# Side-chain choices for a minibinder against an NAD(P)-binding domain-containing protein

Let's begin with a tryptophan. It sat on a helix of our target, an NAD(P)-binding domain-containing protein, in an oily patch rich in leucine and phenylalanine. A 78-residue minibinder laid two helices and their connecting loop across that patch. All structures and binding changes here came from computer prediction, not bench measurement.

Our target: MTVLVLGATGATGRLLVEQLLNRGHQVRVIVRSRDRLPEAVINHPDVTIVEASLLELSHEELGQHVTGCEGVACCLGHNLTFKGLFGHPMRLVTEATRRICQAIEQSKPEKRVKYVLMNTAGNQNRDLDETATFANRFVVGLLRWTLPPHVDNEQASDVLRQEIGKNNPSLSWAVVRPDSLVDRAETSAYDIHPSPTRDPIFNAGTTNRINVAHFMADLITNDAIWGKWVGQMPVIYSHEAK

Our starting binder, the first running best: SFNPREQAQLDLFDTVLEAYVHQVKGYGPIDVEANRETWAARLKEIMRAQAAKNGMNPDKFDDALDALIDKHLDKLAQ

A model of the two together, with the target as the first chain:
Amino acid sequence: MTVLVLGATGATGRLLVEQLLNRGHQVRVIVRSRDRLPEAVINHPDVTIVEASLLELSHEELGQHVTGCEGVACCLGHNLTFKGLFGHPMRLVTEATRRICQAIEQSKPEKRVKYVLMNTAGNQNRDLDETATFANRFVVGLLRWTLPPHVDNEQASDVLRQEIGKNNPSLSWAVVRPDSLVDRAETSAYDIHPSPTRDPIFNAGTTNRINVAHFMADLITNDAIWGKWVGQMPVIYSHEAK
Amino acid sequence: SFNPREQAQLDLFDTVLEAYVHQVKGYGPIDVEANRETWAARLKEIMRAQAAKNGMNPDKFDDALDALIDKHLDKLAQ
């Protein structure tokens, strides 16, 4: 299958591209500069590189890049070293999600496209009654008031939950919510839950980035795993494997 | 000086700010100094409002909040 990966130069996105290629799939990436990709990816015969700024592409250009893709994975992160945290809020992940989903709908695919968004356990799934203490709500309030990337994460998942919904004929979606990210060289055992089993603010679990990539690849490439989690926002915790 | 109830409010603010900084660090490197003045003002606004909602005089907390917020923003700059 062909999978479009957004954020392919990021820490998780790079691992996802490698996992998809190792599974024998074709990967399309949209990156601002190909020089930020590993040489093994740049030279891989199953990789197609679109060198562009995602938000600057026209709707027609996006339509061309999503055509033939059976899955899309969004691993976009935020650049906080950029000025203006409190000016005009940046909505990178939200706008990327909205524009790609619109492009998928306009392409009228024969088979529903799988859209997987990487997010965070700190973003509650409002379709479920996820418990929040007063202290949690207060920290979330501080984040919403002071950190536009947190709002962007919330709004991006809201596009999928509220604007796309579960009955869209062109695409279906899942949101992956890692907790505190750590880097490990190899995949390991991990648990998946519909909702957090730990307090993501005051008692966060850990998630290995390579396991996030592994689970996102499983979601896209395995119909049984997709069927289990479609329309949900699963939380992933890594085991402390030996 | 603060009575026990006011001290408990300050202790909560300190705990909440520590958790807040941990969450913000999870988003990656951030230019604290480019945003410090606006950031501190927004954090203080919410914390003063919470003290007032709990029946306390928010003006009594101003110096303590400035010190707490600066302490935690300095941790974020590291």

Every mutation was in the binder, and residues numbered 80 or above belong to the target.

## 1. Gln23→Met

Gln23, on helix 1, lay against the target's Leu143 and Ile201 and hydrogen-bonded to the Pro200 backbone. With methionine engineered in, the target was predicted to find an essentially unchanged partner, so the starting design stayed. Met23 kept both nonpolar contacts, and its greasier character perhaps offset the lost bond.

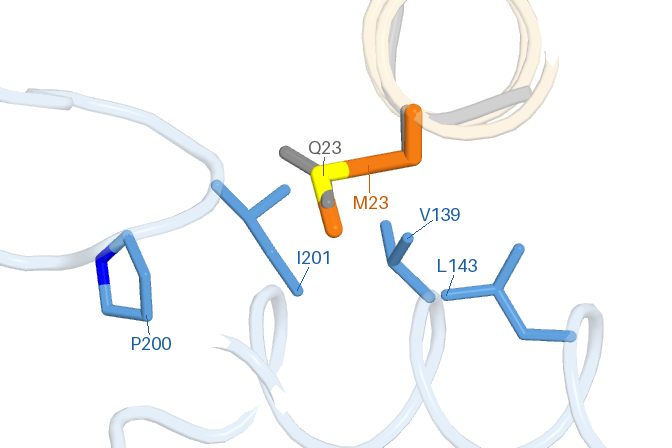
Gln23→Met, with the old side chain gray, the new one orange, and target residues including Leu143, Pro200 and Ile201 blue. The close-ups each come from a single predicted structure, whose polar contacts are dashed; only those that persist from model to model count as bonds in the text.

## 2. His22→Arg and Gln50→Leu

His22 on helix 1 grazed Ser180, while Gln50 on helix 2 rested on Phe134 and Phe138. This pair was tried, and modelled binding held steady; neither mutation was kept. Arg22 only brushed Ile201 and Phe202, and Leu50 met the same two rings, apparently adding little.

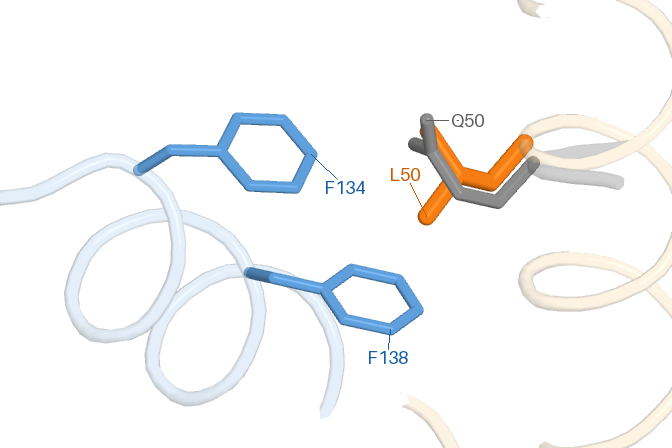
Gln50→Leu beside target Phe134 and Phe138.

## 3. Tyr27→Met

Tyr27, on helix 1, nestled among Leu80, Leu147, Pro149 and His150, hydrogen-bonding to His150 and Asn153. With methionine, predicted binding came out weaker than for the running best. Met27 merely skimmed Leu80 and Leu147, suggesting that the ring's packing and the hydroxyl's bonds were missed.

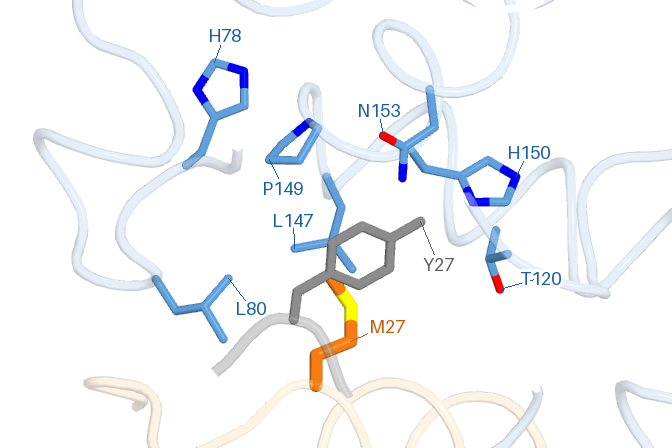
Tyr27→Met among target Leu80, Leu147, His150 and Asn153.

## 4. Tyr27→Leu

Next, leucine replaced that same hydrogen-bonding tyrosine. This mutant's binding was computed to be far weaker than that of the running best. Leu27 retained only Leu80. Short, branched and nonpolar, it probably could neither fill the space nor satisfy the polar partners.

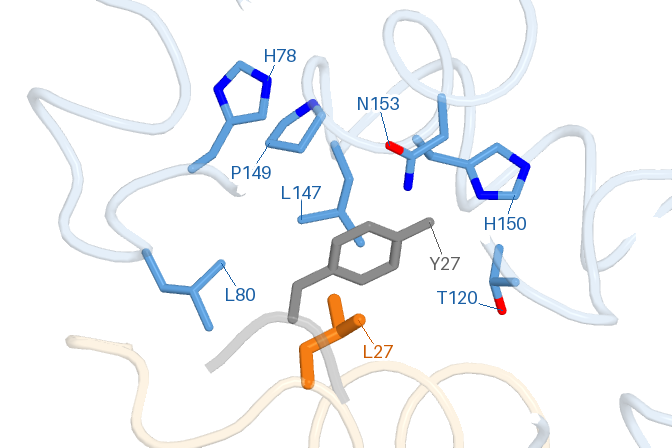
Tyr27→Leu among target Leu80, Pro149, His150 and Asn153.

## 5. Tyr20→Trp

Tyr20, on helix 1, pressed against Leu142 and Leu143 and hydrogen-bonded to Thr146. With tryptophan built in, the target was predicted to find a tighter partner, and this became the running best. Trp20 preserved those interactions and also packed against Thr146. Its larger ring likely covered more of the target helix while still offering a hydrogen-bond donor.

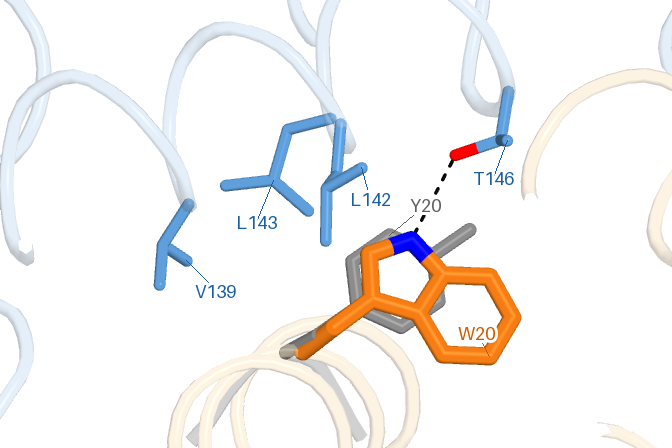
Tyr20→Trp beside target Leu142, Leu143 and Thr146.

## 6. Ala19→Gly and Ile46→Ala

Ala19 on helix 1 touched Val139 and Phe202; Ile46 on helix 2 touched Leu142. Both were trimmed, and modelled binding rose, so both mutations joined Trp20 in the running best.

The smaller residues made only glancing contacts, but the binder's Thr15 now reached Phe202, His22 reached Ile201, and the Arg42 backbone hydrogen-bonded to Trp145, our opening tryptophan. Less bulk may have let the helices settle closer, though neither mutation was tested alone.

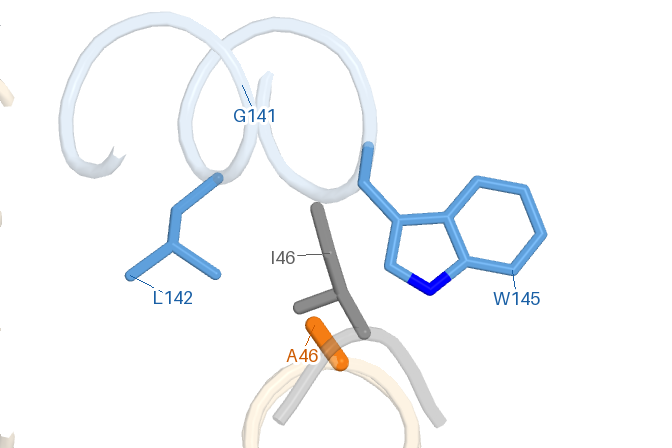
Ile46→Ala beside target Gly141, Leu142 and Trp145.

## 7. Trp39→Asn

Trp39, on helix 2, leaned on Leu85 and Thr146 and hydrogen-bonded to the latter's backbone. With asparagine, computed binding came out weaker than for the running best. Asn39 kept only the Thr146 packing, and the binder's Asn35 and Thr38 lost their hold on Leu85 and Phe86. The big ring had probably steadied this whole stretch.

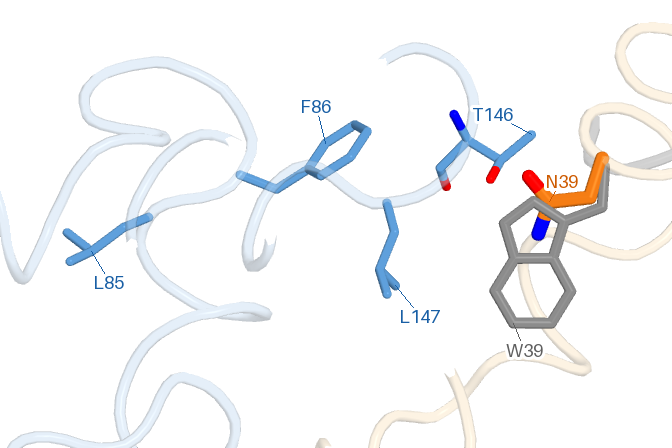
Trp39→Asn near target Leu85, Phe86 and Thr146.

## 8. Trp39→Lys

Lysine then took that tryptophan's place between Leu85 and Thr146. For this mutant, predicted binding was far weaker than that of the running best. Lys39 reached Leu85 and Phe86 but lost Thr146, as did the binder's Leu43. Beyond the missing ring, a charge among oily side chains was likely costly.

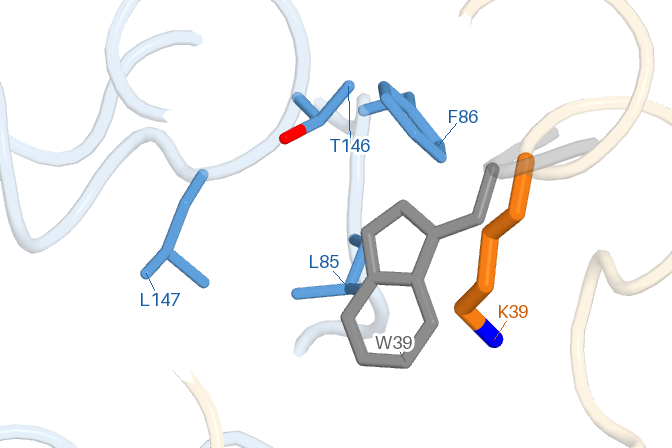
Trp39→Lys near target Leu85, Phe86 and Thr146.

## 9. Tyr27→Met

Methionine returned at position 27, where the running best's tyrosine still held all its original partners, including His150 and Asn153. The target was predicted to find this mutant a looser partner. Met27 packed only against Pro149, again suggesting that a flexible nonpolar chain could not stand in for a hydrogen-bonding ring.

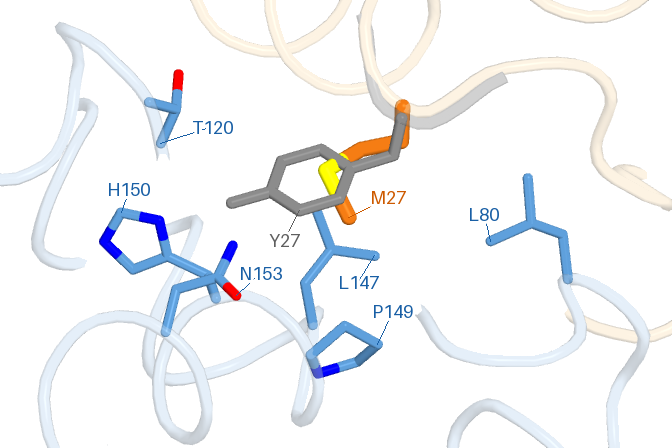
Tyr27→Met among target Pro149, His150 and Asn153.

## 10. Ile30→Leu and Thr38→Ser

Ile30, in the loop, contacted Leu80, and Thr38, on helix 2, contacted Phe86. The two mutations were tried together; modelled binding held about level, and neither was carried forward. Leu30 still met Leu80, while Ser38 just grazed Phe86. Such conservative swaps apparently disturbed little.

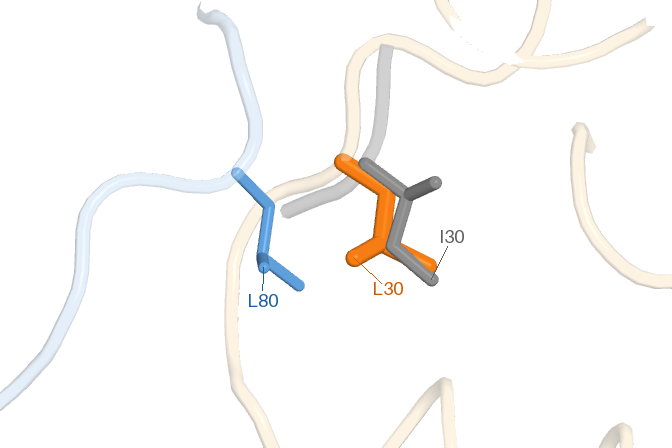
Ile30→Leu beside target Leu80.

## 11. Leu43→Tyr and Ala46→Gly

On helix 2, Leu43 sat against Leu142 and Thr146, while Ala46 brushed Phe138, Leu142 and Trp145. With both mutations, predicted binding came out far weaker than for the running best. Tyr43 lost Thr146, Gly46 lost Leu142, and the bond from the binder's Arg42 backbone to Trp145 disappeared. Tyrosine may have been too bulky, or glycine may have loosened the helix; we couldn't separate the two.

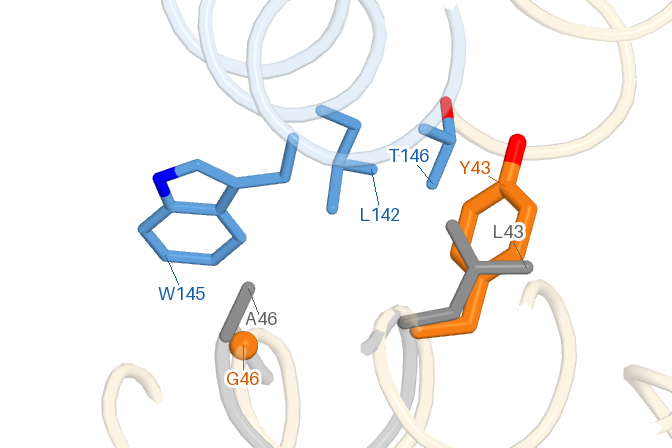
Leu43→Tyr and Ala46→Gly beside target Leu142, Trp145 and Thr146.

## 12. Pro29→Met

Pro29, in the loop, scarcely reached Leu80. The methionine mutant's computed binding was on par with that of the running best, which stayed in place. Met29 skimmed Leu80, Thr81 and Phe82, probably too lightly to matter.

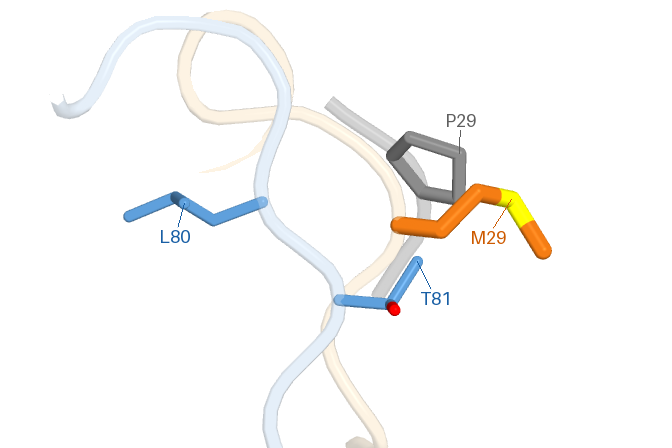
Pro29→Met near target Leu80 and Thr81.

## 13. Val24→Phe

Val24, on helix 1, lightly touched Leu80, Leu143 and Leu147. With phenylalanine engineered in, the target was predicted to find a looser partner. Phe24 settled on Leu147, but the binder's Asn35 and Thr38 came away from Leu85 and Phe86. The ring may have nudged helix 2 aside.

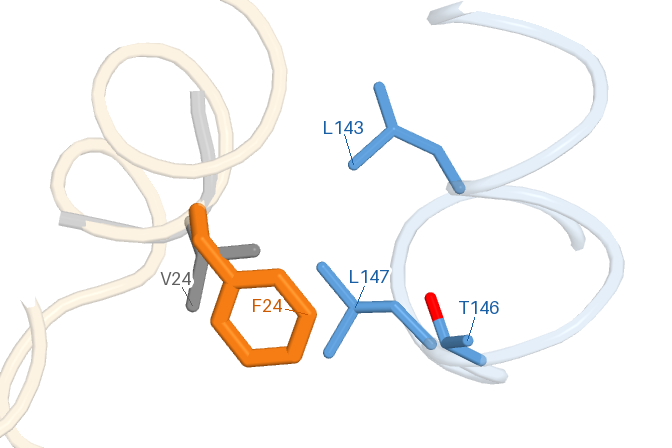
Val24→Phe near target Leu143, Thr146 and Leu147.

## 14. Gln23→Met

Gln23 still lay against Leu143 and Ile201 and bonded to the Pro200 backbone. Methionine was tried again, and modelled binding rose, giving a new running best. Met23 kept the packing, and now the binder's His22 took over the bond to Pro200. That handover may explain why a previously neutral mutation helped in this background.

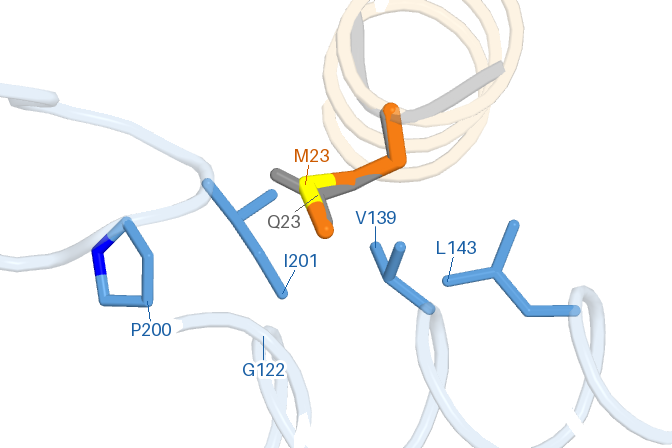
Gln23→Met beside target Leu143, Pro200 and Ile201.

## 15. Gly19→Val

Gly19, on helix 1, made only faint contact with Val139, Ile201 and Phe202. With valine, predicted binding came out far weaker than for the running best. Val19 pressed on all three, yet the binder's Leu12, Thr15 and Val16 lost Phe134, Phe202 and Leu142, respectively. It probably acted as a wedge.

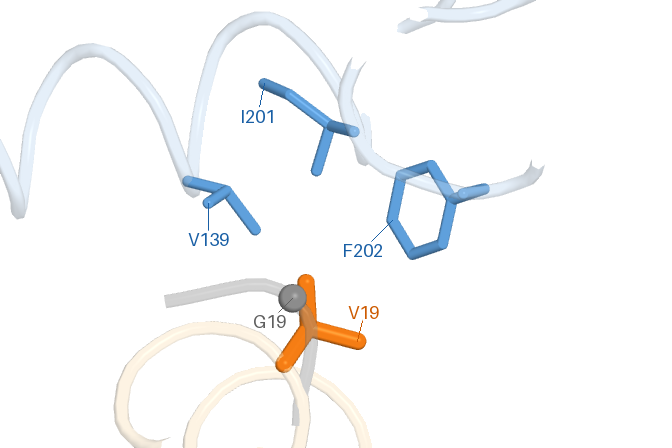
Gly19→Val facing target Val139, Ile201 and Phe202.

## 16. Gly19→Met

Flexible methionine replaced the same lightly touching glycine. This mutant's modelled binding was far weaker than that of the running best. Met19 reached Ala135, Asn136, Val139 and Ile201, but the binder's Thr15, Val16 and His22 lost contacts. Branched or not, bulk here seemed to hold the helix off the target.

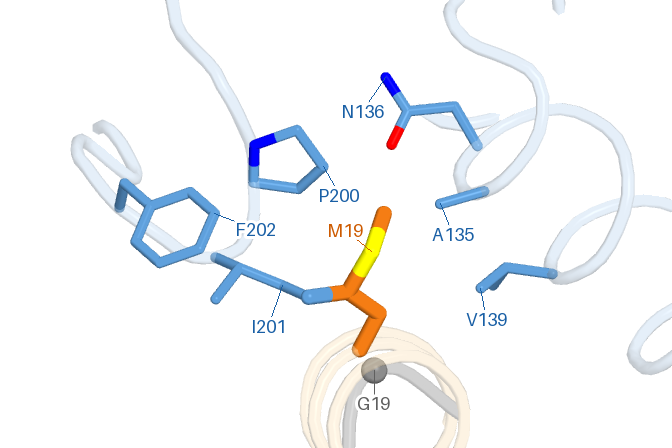
Gly19→Met facing target Ala135, Asn136, Val139 and Ile201.

## What this target wanted

Mutant 14 was the best overall, carrying Ala19→Gly, Tyr20→Trp, Gln23→Met and Ile46→Ala. It was predicted to bind far better than the starting design, through a confidently modelled interface.

Its sequence: SFNPREQAQLDLFDTVLEGWVHMVKGYGPIDVEANRETWAARLKEAMRAQAAKNGMNPDKFDDALDALIDKHLDKLAQ

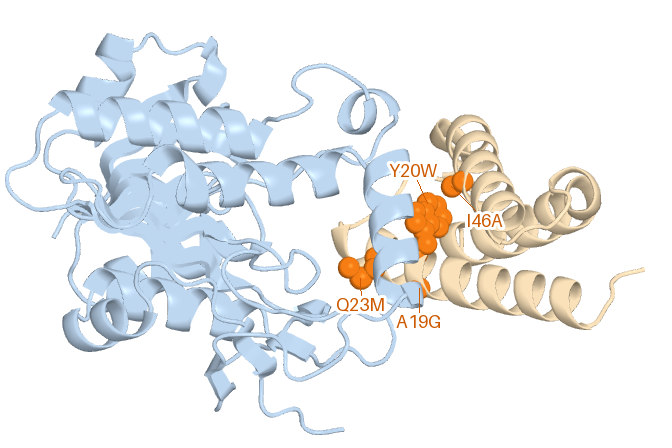
The final complex, with the target pale blue, the binder pale orange, and side chains differing from the start as orange spheres.

So what did the predictions favor? First, aromatic side chains that both packed and hydrogen-bonded: the binder's Trp20 and Trp39 at Thr146, and Tyr27 at His150 and Asn153. Second, nonpolar support, with Leu43 against Leu142, and Met23 against Leu143 and Ile201 when His22 could bond to Pro200. Leu12, Phe13 and Val16 covered the patch around Phe134 and Phe138, though they were never varied. Third, small residues where the helices approached the target: Gly19 together with Ala46.

The predictions argued against bulk at binder positions 19 and 24, against giving up the rings at 27 and 39, and against pairing Tyr43 with Gly46. They favored a side chain that fitted its own spot and also left its neighbors seated.